The target is an HPr family phosphocarrier protein from Lachnospiraceae: MHSYKVHFNNAEQVFDFVTKIRKFDFDMDLKAGCRIVDAKSIVSAAAISDASELTLQIHADDCSEVLDCISPYLAA

The starting binder is a nanobody of 118 residues: QVQLVESGGGLVQAGGSLRLSCAASGSTLKGYEMGWYRQAPGKERELVAAIDTSGGETYYADSVKGRFTISRDNAKNTVYLQMNSLKPEDTAVYYCAAFDDYDSDIYWGQGTQVTVSS

Structure prediction before any mutation:
């Protein structure tokens, strides 16, 4: 499992993010504090997206392709 | 492969109401998150409302909160958007979308025009 901080300025970015990651077969989750939701769920991702810190959890050995795909949303 | 057909659009005066329907065929909507998007001329398509697979959780864009209600009837294989207190700014083509958890595809309807006159 690999974890990366992500950030969204608005709901449109969240939906673009979810649309992009749904292309990958492996599981991914979004975490905000104690809450963990399926990153591929439109409703769940929107509900959690206003949290001050969001972490994408990627359940795969090789994350390189997904990171390229979502690079605009990766936080420092 | 699900096929989506929207209906219920039309011309309505400001302050009026419309109910959009999205009927699915070719596959059951059970297992799909559903959304309504809209696109006004010269603007990007925006998500207006979304509903989880069971109807237990919903999302609404700030511009429509309190006025629009998304619902689903999995037995009838249909998703609805009840639009109340319509404004000229709501004028757009409304698209139904299904988000497949099984594969990564998003299925879109052909759209239904909603025109709100002042």
């Amino acid at each position: 499992m690999h974890s990366y901080k992500v950030h969204f300025n608005n709901a449109e970015q969240v939906f673009d993010f979810v649309t992009k990651i749904r292309k990958f077969d492996f599981d991914m989750d979004l975490k905000a504090g104690c809450r963990i939701v399926d990153a591929k769920s439109i409703v769940s991702a929107a509900a959690i997206s206003d949290a001050s810190e969001l972490t994408l959890q990627i359940h795969a050995d090789d994350c390189s392709e997904v990171l390229d795909c979502i690079s605009p949303y990766l936080a420092a | 492969q699900v096929q989506l057909v929207e209906s219920g659009g039309g011309l309505v005066q400001a302050g009026g109401s419309l109910r959009l329907s999205c009927a699915a065929s070719g596959s059951t909507l059970k297992g799909y998150e559903m959304g309504w998007y809209r696109q006004a001329p010269g603007k990007e398509r925006e998500l207006v409302a979304a509903i989880d697979t069971s109807g237990g959780e919903t999302y609404y864009a700030d511009s429509v909160k309190g006025r629009f209600t998304i619902s689903r009837d999995n037995a009838k294989n249909t998703v609805y958007l009840q639009m109340n207190s319509l404004k000229p700014e709501d004028t757009a083509v409304y698209y139904c979308a299904a988000f497949d958890d099984y594969d990564s595809d998003i299925y879109w309807g052909q759209g239904t025009q909603v025109t709100v006159s002042s």

The site is largely helical. On the target, F15, I42, V43 and A46 offer hydrophobic surface, T19 and S41 offer hydroxyl groups, and R22, D25 and K40 bring charge. Residues are numbered sequentially along each chain, without an antibody numbering scheme. All structures and binding effects here are computed, and none has been tested by experiment. Each trial alters the template, meaning the best design so far.

Trial 1 makes the change E57->S in the binder's CDR2, where the glutamate only grazes target V43 and S44. The variant is predicted to be about as good a binder as the template, which stays as it is. Serine still brushes V43, suggesting that this position contributes little either way.

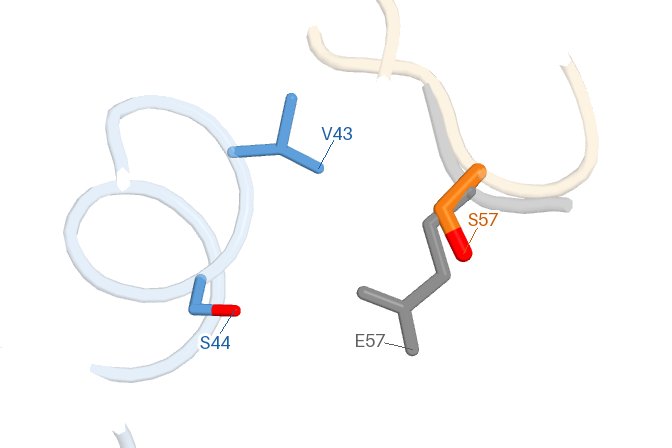
E57->S beside target V43 and S44, with the old side chain in gray, the new one in orange and target residues in blue. Each close-up shows one of several predicted models, with close polar atoms joined by dashes; the text counts only contacts that most of the models share.

Trial 2 combines F99->G + D101->S + I106->T in CDR3. F99 rests against target R22 and I42, D101 forms a salt bridge with R22, and I106 lightly touches target T19. In the model, these changes appear to leave the nanobody worse at binding. No reliable bound arrangement emerges, so there are no new contacts to read. Removing both a ring and a charge partner from around R22 could be responsible, but the effects cannot be separated.

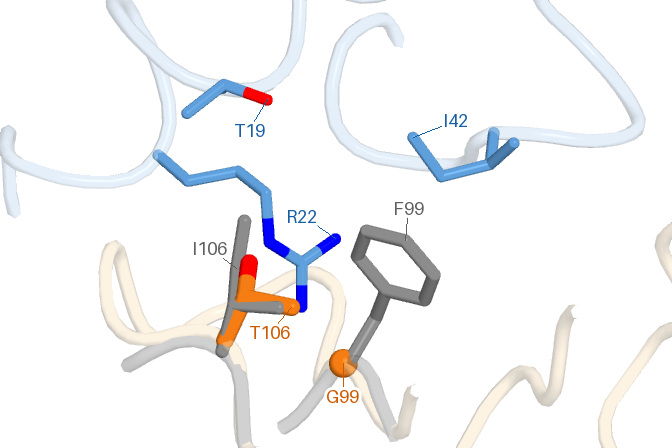
F99->G and I106->T laid onto the template's pose, with target T19, R22 and I42.

Trial 3 tries E33->Y + F99->I + D103->N. E33, in CDR1, nestles against target S41, I42 and V43, hydrogen bonding to the serine and to the backbone of the other two. F99 lies against target R22 and I42, while D103 just reaches R22. Predicted engagement of the target wanes, and the variant cannot be placed with confidence. A carboxylate is well suited to accepting hydrogen bonds from a hydroxyl and backbone amides, so losing E33 is a plausible cause, though only one of three.

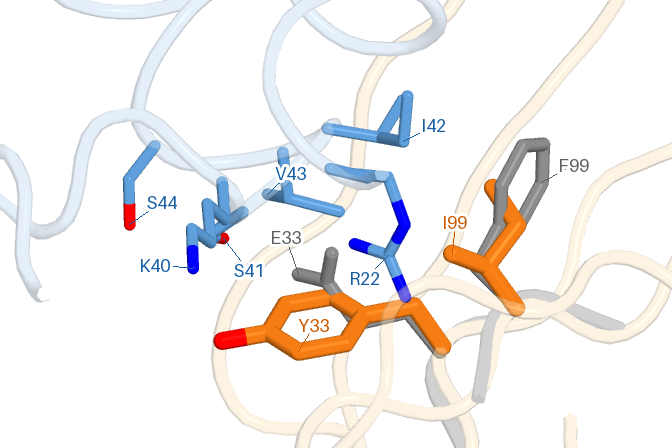
E33->Y and F99->I overlaid on the template's pose, near target R22 and K40 through S44.

Trial 4 makes the single change F99->D, replacing the ring that meets target R22 and I42. The thing to know about this change is that it is expected to weaken the interaction. The modelled pose becomes uncertain. Aspartate could in principle pair with arginine, but it offers little to isoleucine or to the arginine's carbon chain, so position 99 probably needs hydrophobic surface.

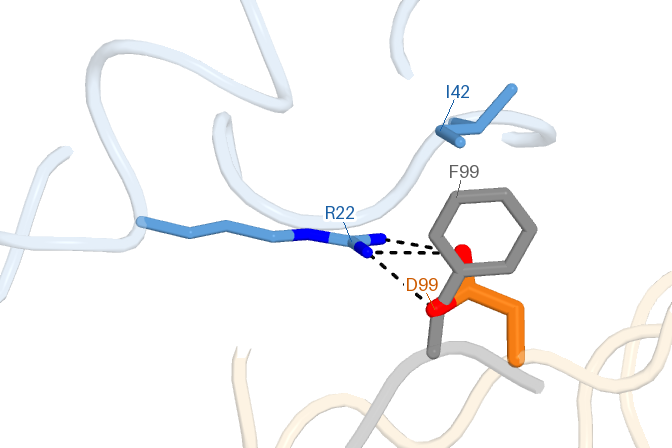
F99->D with target R22 and I42.

Trial 5 pairs E33->V + Y59->Q. E33 holds the target's S41 to V43 stretch, and Y59, in CDR2, leans on target A46. Modelled with the target, the variant is seemingly a weaker binder, with no well-defined placement. Valine's side chain cannot make glutamate's hydrogen bonds, which may explain the loss, although the glutamine could also contribute.

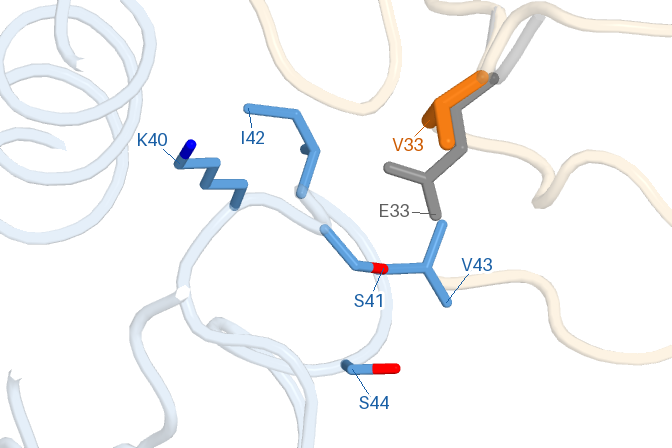
E33->V laid onto the template's pose, beside target K40 through S44.

Trial 6 introduces E33->M + D101->E + S104->D. E33 bonds to target S41 and the adjoining backbone, D101 pairs with target R22, and S104 in CDR3 sits against target R22 and K23. The variant is predicted to be a worse binder than the template, and its pose is again unresolved. Methionine has roughly glutamate's reach without its carboxylate, which fits a need for polar bonds at 33, but the CDR3 changes cloud that reading.

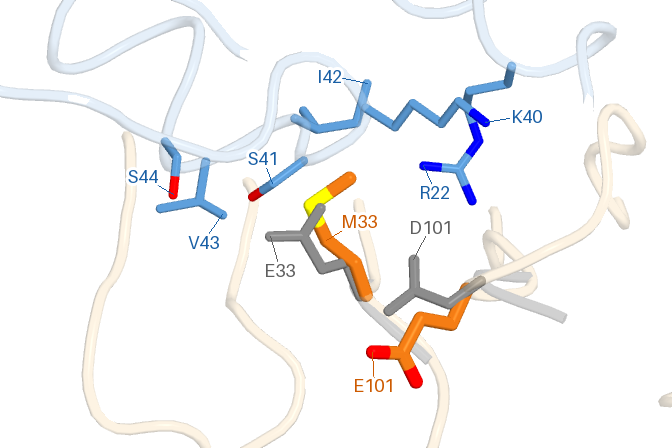
E33->M and D101->E superimposed on the template's pose, with target R22 and K40 through S44.

Trial 7 makes the change Y59->V, replacing the tyrosine that rests on target A46. In the model, this appears to leave the nanobody far better at binding, and the variant becomes the template. The pose shifts, and V59 fits against target F15 and V43 as well as A46. Binder framework residue Y37 now touches target T19 and hydrogen bonds to it. A close approach of like charges, binder E46 to target E12, disappears, while another arises between binder E44 and target D16. The compact valine probably lets the nanobody settle onto the hydrophobic patch in a way the long tyrosine does not.

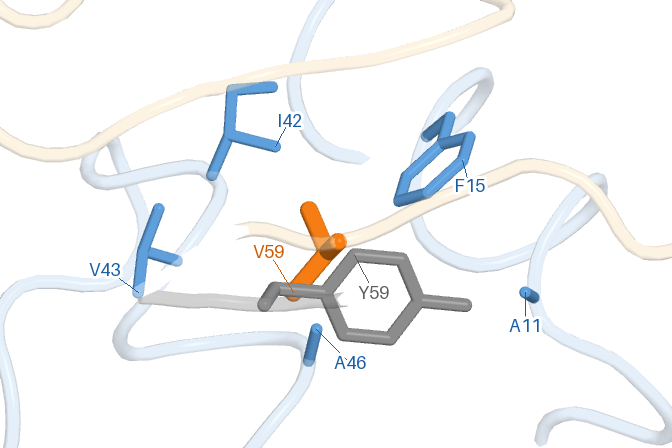
Y59->V among target A11, F15, I42, V43 and A46.

Trial 8 tries F99->M, where the phenylalanine still contacts target R22 and I42. Computed engagement of the target persists essentially unchanged, so the template keeps F99. Methionine covers the same residues, and a hydrogen bond to R22 passes from the binder's backbone at D105 to its backbone at D103. An aromatic ring seems dispensable here, since a flexible hydrophobic chain can stand in.

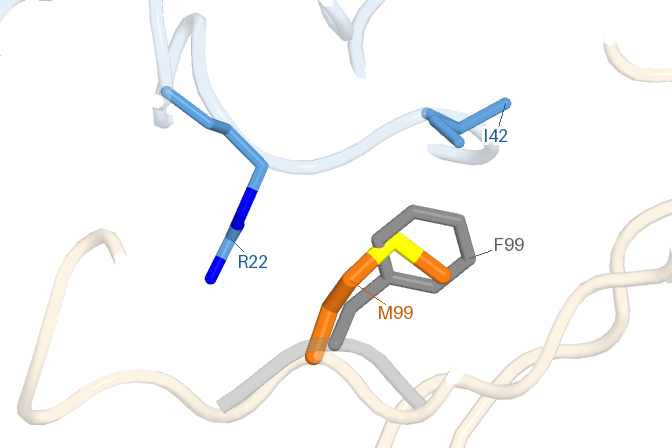
F99->M next to target R22 and I42.

Trial 9 combines I51->V + F99->L. I51, in CDR2, has only glancing contact with target V43, while F99 lies against target R22 and I42. This pair is predicted to strengthen the interaction, and both changes enter the template. V51 remains marginal and L99 has the same partners as the phenylalanine, so the contacts do not explain the gain. Leucine may simply fit the space more comfortably.

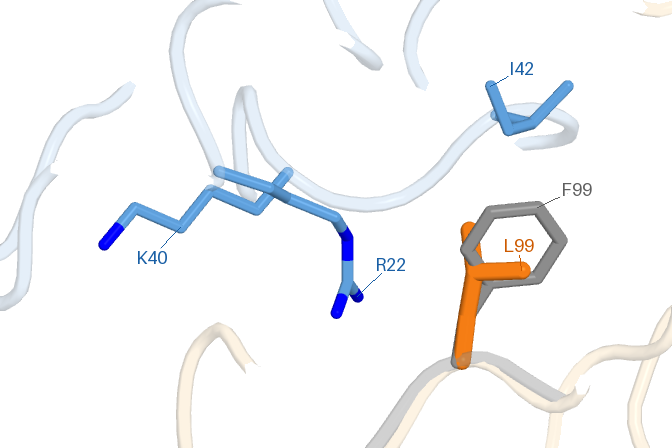
F99->L with target R22, K40 and I42.

Trial 10 makes L99->D + D100->Q. L99 sits against target R22 and I42, and D100 hydrogen bonds to R22 through its own backbone. In the modelled complex, the variant is seemingly a far weaker binder. D99 forms a salt bridge with R22 but leaves I42, and Q100 makes no lasting contact. The pose shifts: binder Y37 moves from target T19 to F15, and binder A50 loses its contact with I42. Together with trial 4, this suggests that a salt bridge cannot replace hydrophobic contact at 99.

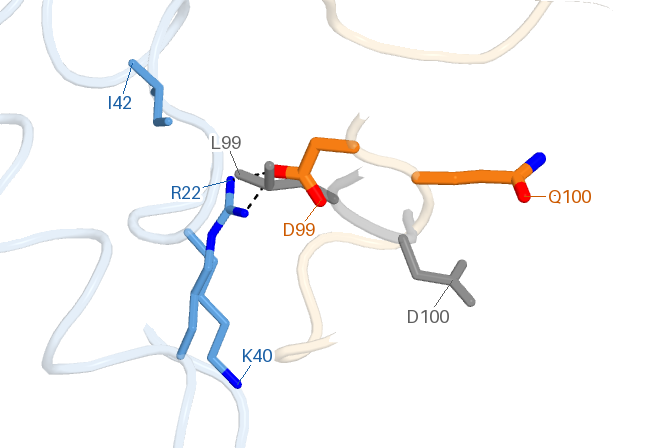
L99->D and D100->Q near target R22, K40 and I42.

Trial 11 tries D103->V + S104->T. D103 only skims target R22. S104, in the current template, tucks against target R22 and K40 and hydrogen bonds to K40 and the backbone of target F24. The variant is predicted to be a far worse binder than the template. V103 bonds to R22 through its backbone, while T104 touches target F24 and D25 and bonds to D25 and the R22 backbone. However, the K40 contacts are gone, as is the backbone bond from binder D105 to R22. The branched side chains may push the loop into a less favorable arrangement despite its new bonds.

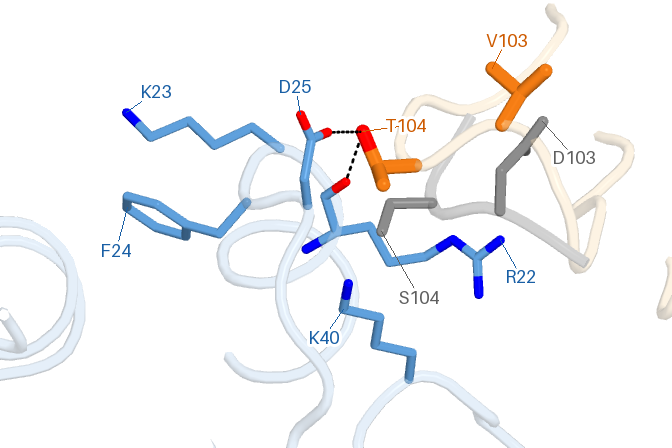
S104->T and D103->V beside target R22 through D25 and K40.

Trial 12 brings together V59->L + D103->R + S104->E. V59 contacts target F15, V43 and A46, D103 brushes target R22, and S104 sits among target R22, F24 and K40. In the model, the nanobody appears far worse at binding and finds no dependable pose. All three side chains grow, and R103 would put positive charge near R22, so crowding and repulsion are both possible. No single change can be blamed.

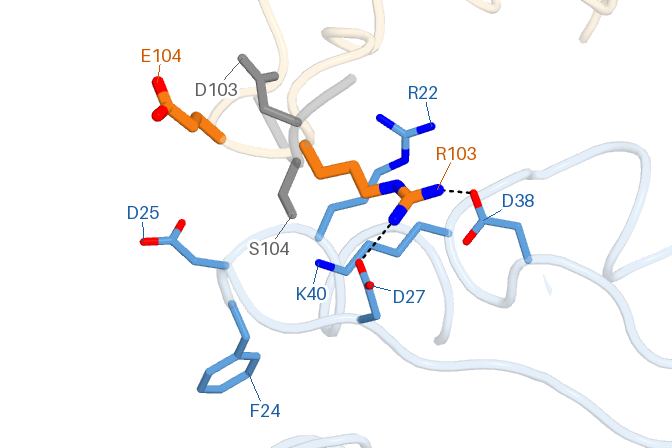
S104->E and D103->R with target R22, F24, D25, D27, D38 and K40.

Trial 13 makes V51->I, restoring the original residue where valine only grazes target V43. Predicted engagement stays about the same, and the template retains V51. Isoleucine makes the same faint contact. Because undoing this change has so little effect, the gain in trial 9 most likely comes from L99.

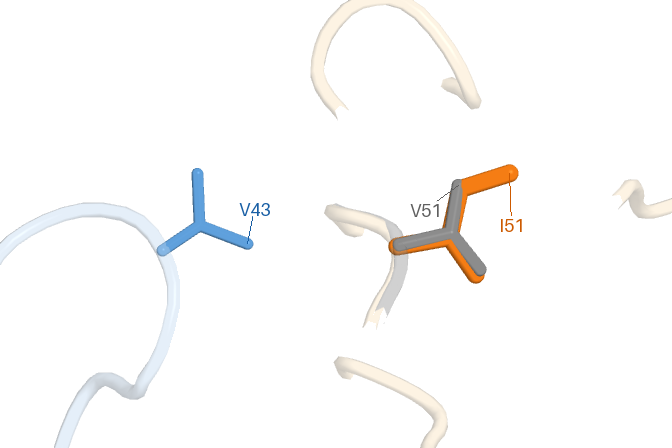
V51->I near target V43.

Trial 14 tests S104->L alone. The serine lies against target R22 and K40, with hydrogen bonds to K40 and the target's F24 backbone. This change is expected to weaken the interaction greatly. Leucine touches target D25 and K40 but makes neither bond. Binder D105 also loses its backbone bond to R22, and binder Y37 no longer presses against target T19. The position seems to need a side chain that is both small and polar, and trial 11 hints that even threonine may be too large.

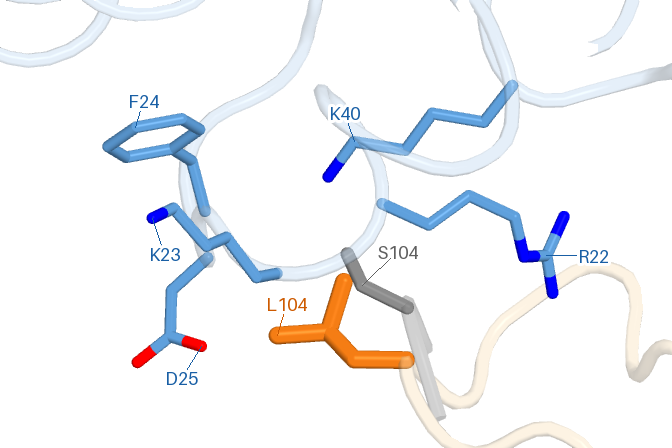
S104->L beside target R22 through D25 and K40.

Trial 15 combines E33->Y + D100->A + D105->S. E33 bonds to the target's S41 to V43 stretch, while D100 and D105 bond to target R22 through their backbones. Modelled in complex, the variant is seemingly a far weaker binder, and its placement is uncertain. Backbone bonds can in principle survive a side-chain swap, so suspicion falls on the loss of E33, although that change is not isolated.

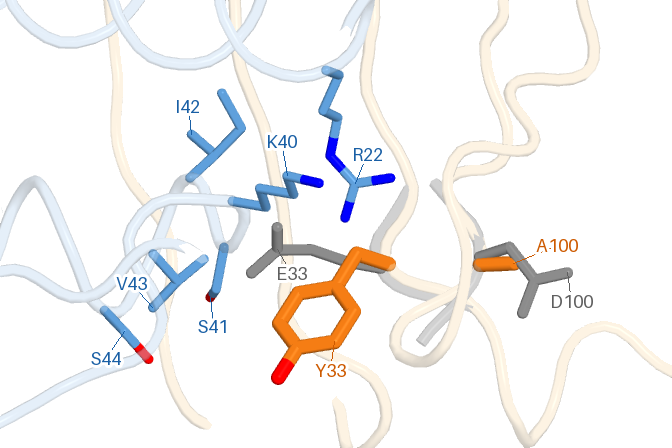
E33->Y and D100->A laid onto the template's pose, with target R22 and K40 through S44.

Trial 16 makes E57->S + D100->N + D105->A. E57 lightly touches target V43, and D100 and D105 offer their backbones to target R22. The variant is predicted to be a better binder than the template and takes its place. S57 still grazes V43, N100 and A105 keep the backbone bonds, and binder A61 loses contact with target F15. These contacts do not account for the gain. Shedding negative charge might ease repulsion within the acidic CDR3 or lower the cost of burying it. E57->S alone was neutral on the starting design, but the credit here belongs to the set.

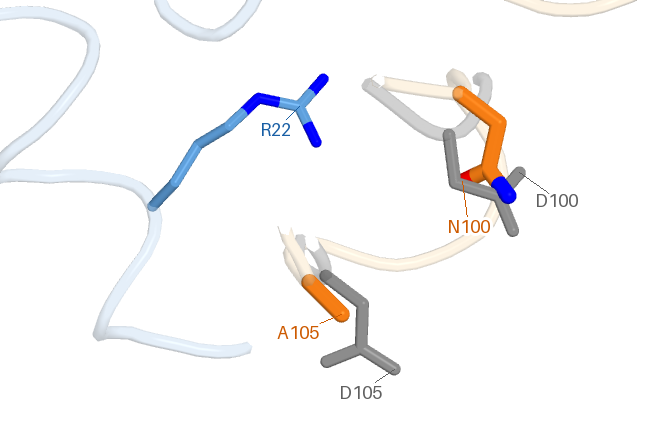
D100->N and D105->A around target R22.

The best design overall carries I51->V + E57->S + Y59->V + F99->L + D100->N + D105->A. Its interface is modelled with confidence, and it is predicted to bind far better than the start.

Its sequence is: QVQLVESGGGLVQAGGSLRLSCAASGSTLKGYEMGWYRQAPGKERELVAAVDTSGGSTVYADSVKGRFTISRDNAKNTVYLQMNSLKPEDTAVYYCAALNDYDSAIYWGQGTQVTVSS

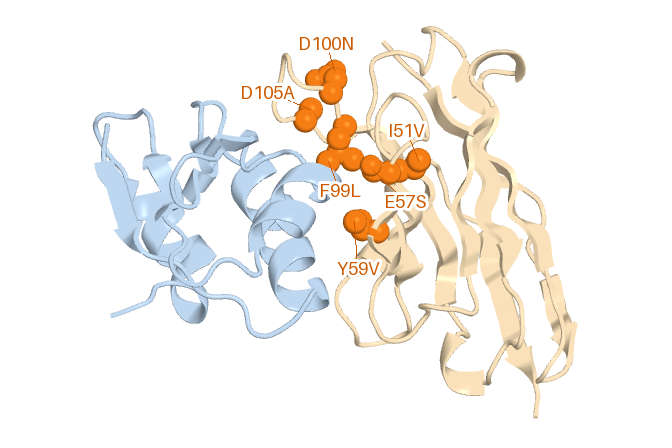
The whole final complex, with the target in pale blue, the binder in pale orange and side chains that differ from the start as orange spheres.

Against this target, the predictions favor moderately sized hydrophobic side chains at two binder positions. Valine at 59, the clearest single gain, meets target F15, V43 and A46. Leucine at 99 meets target R22 and I42, with phenylalanine and methionine as workable alternatives. Binder L47, A50 and D52 add contact with the same hydrophobic surface, while Y37 hydrogen bonds to target T19.

They also favor keeping two polar residues. The small binder S104 fits beside target R22 and K40, and in the best design it bonds to target D25 and the backbone of R22 and F24. Binder E33 holds target S41 and the backbone of I42 and V43; every variant lacking it fares worse, though always with other changes present. Target R22 is held by the CDR3 backbone at 100, 103, 104 and 105, and acidic side chains appear unnecessary at 100 and 105. The models argue against aspartate at 99, a return to bulky tyrosine at 59, a larger residue at 104 and, more tentatively, giving up the carboxylate at 33.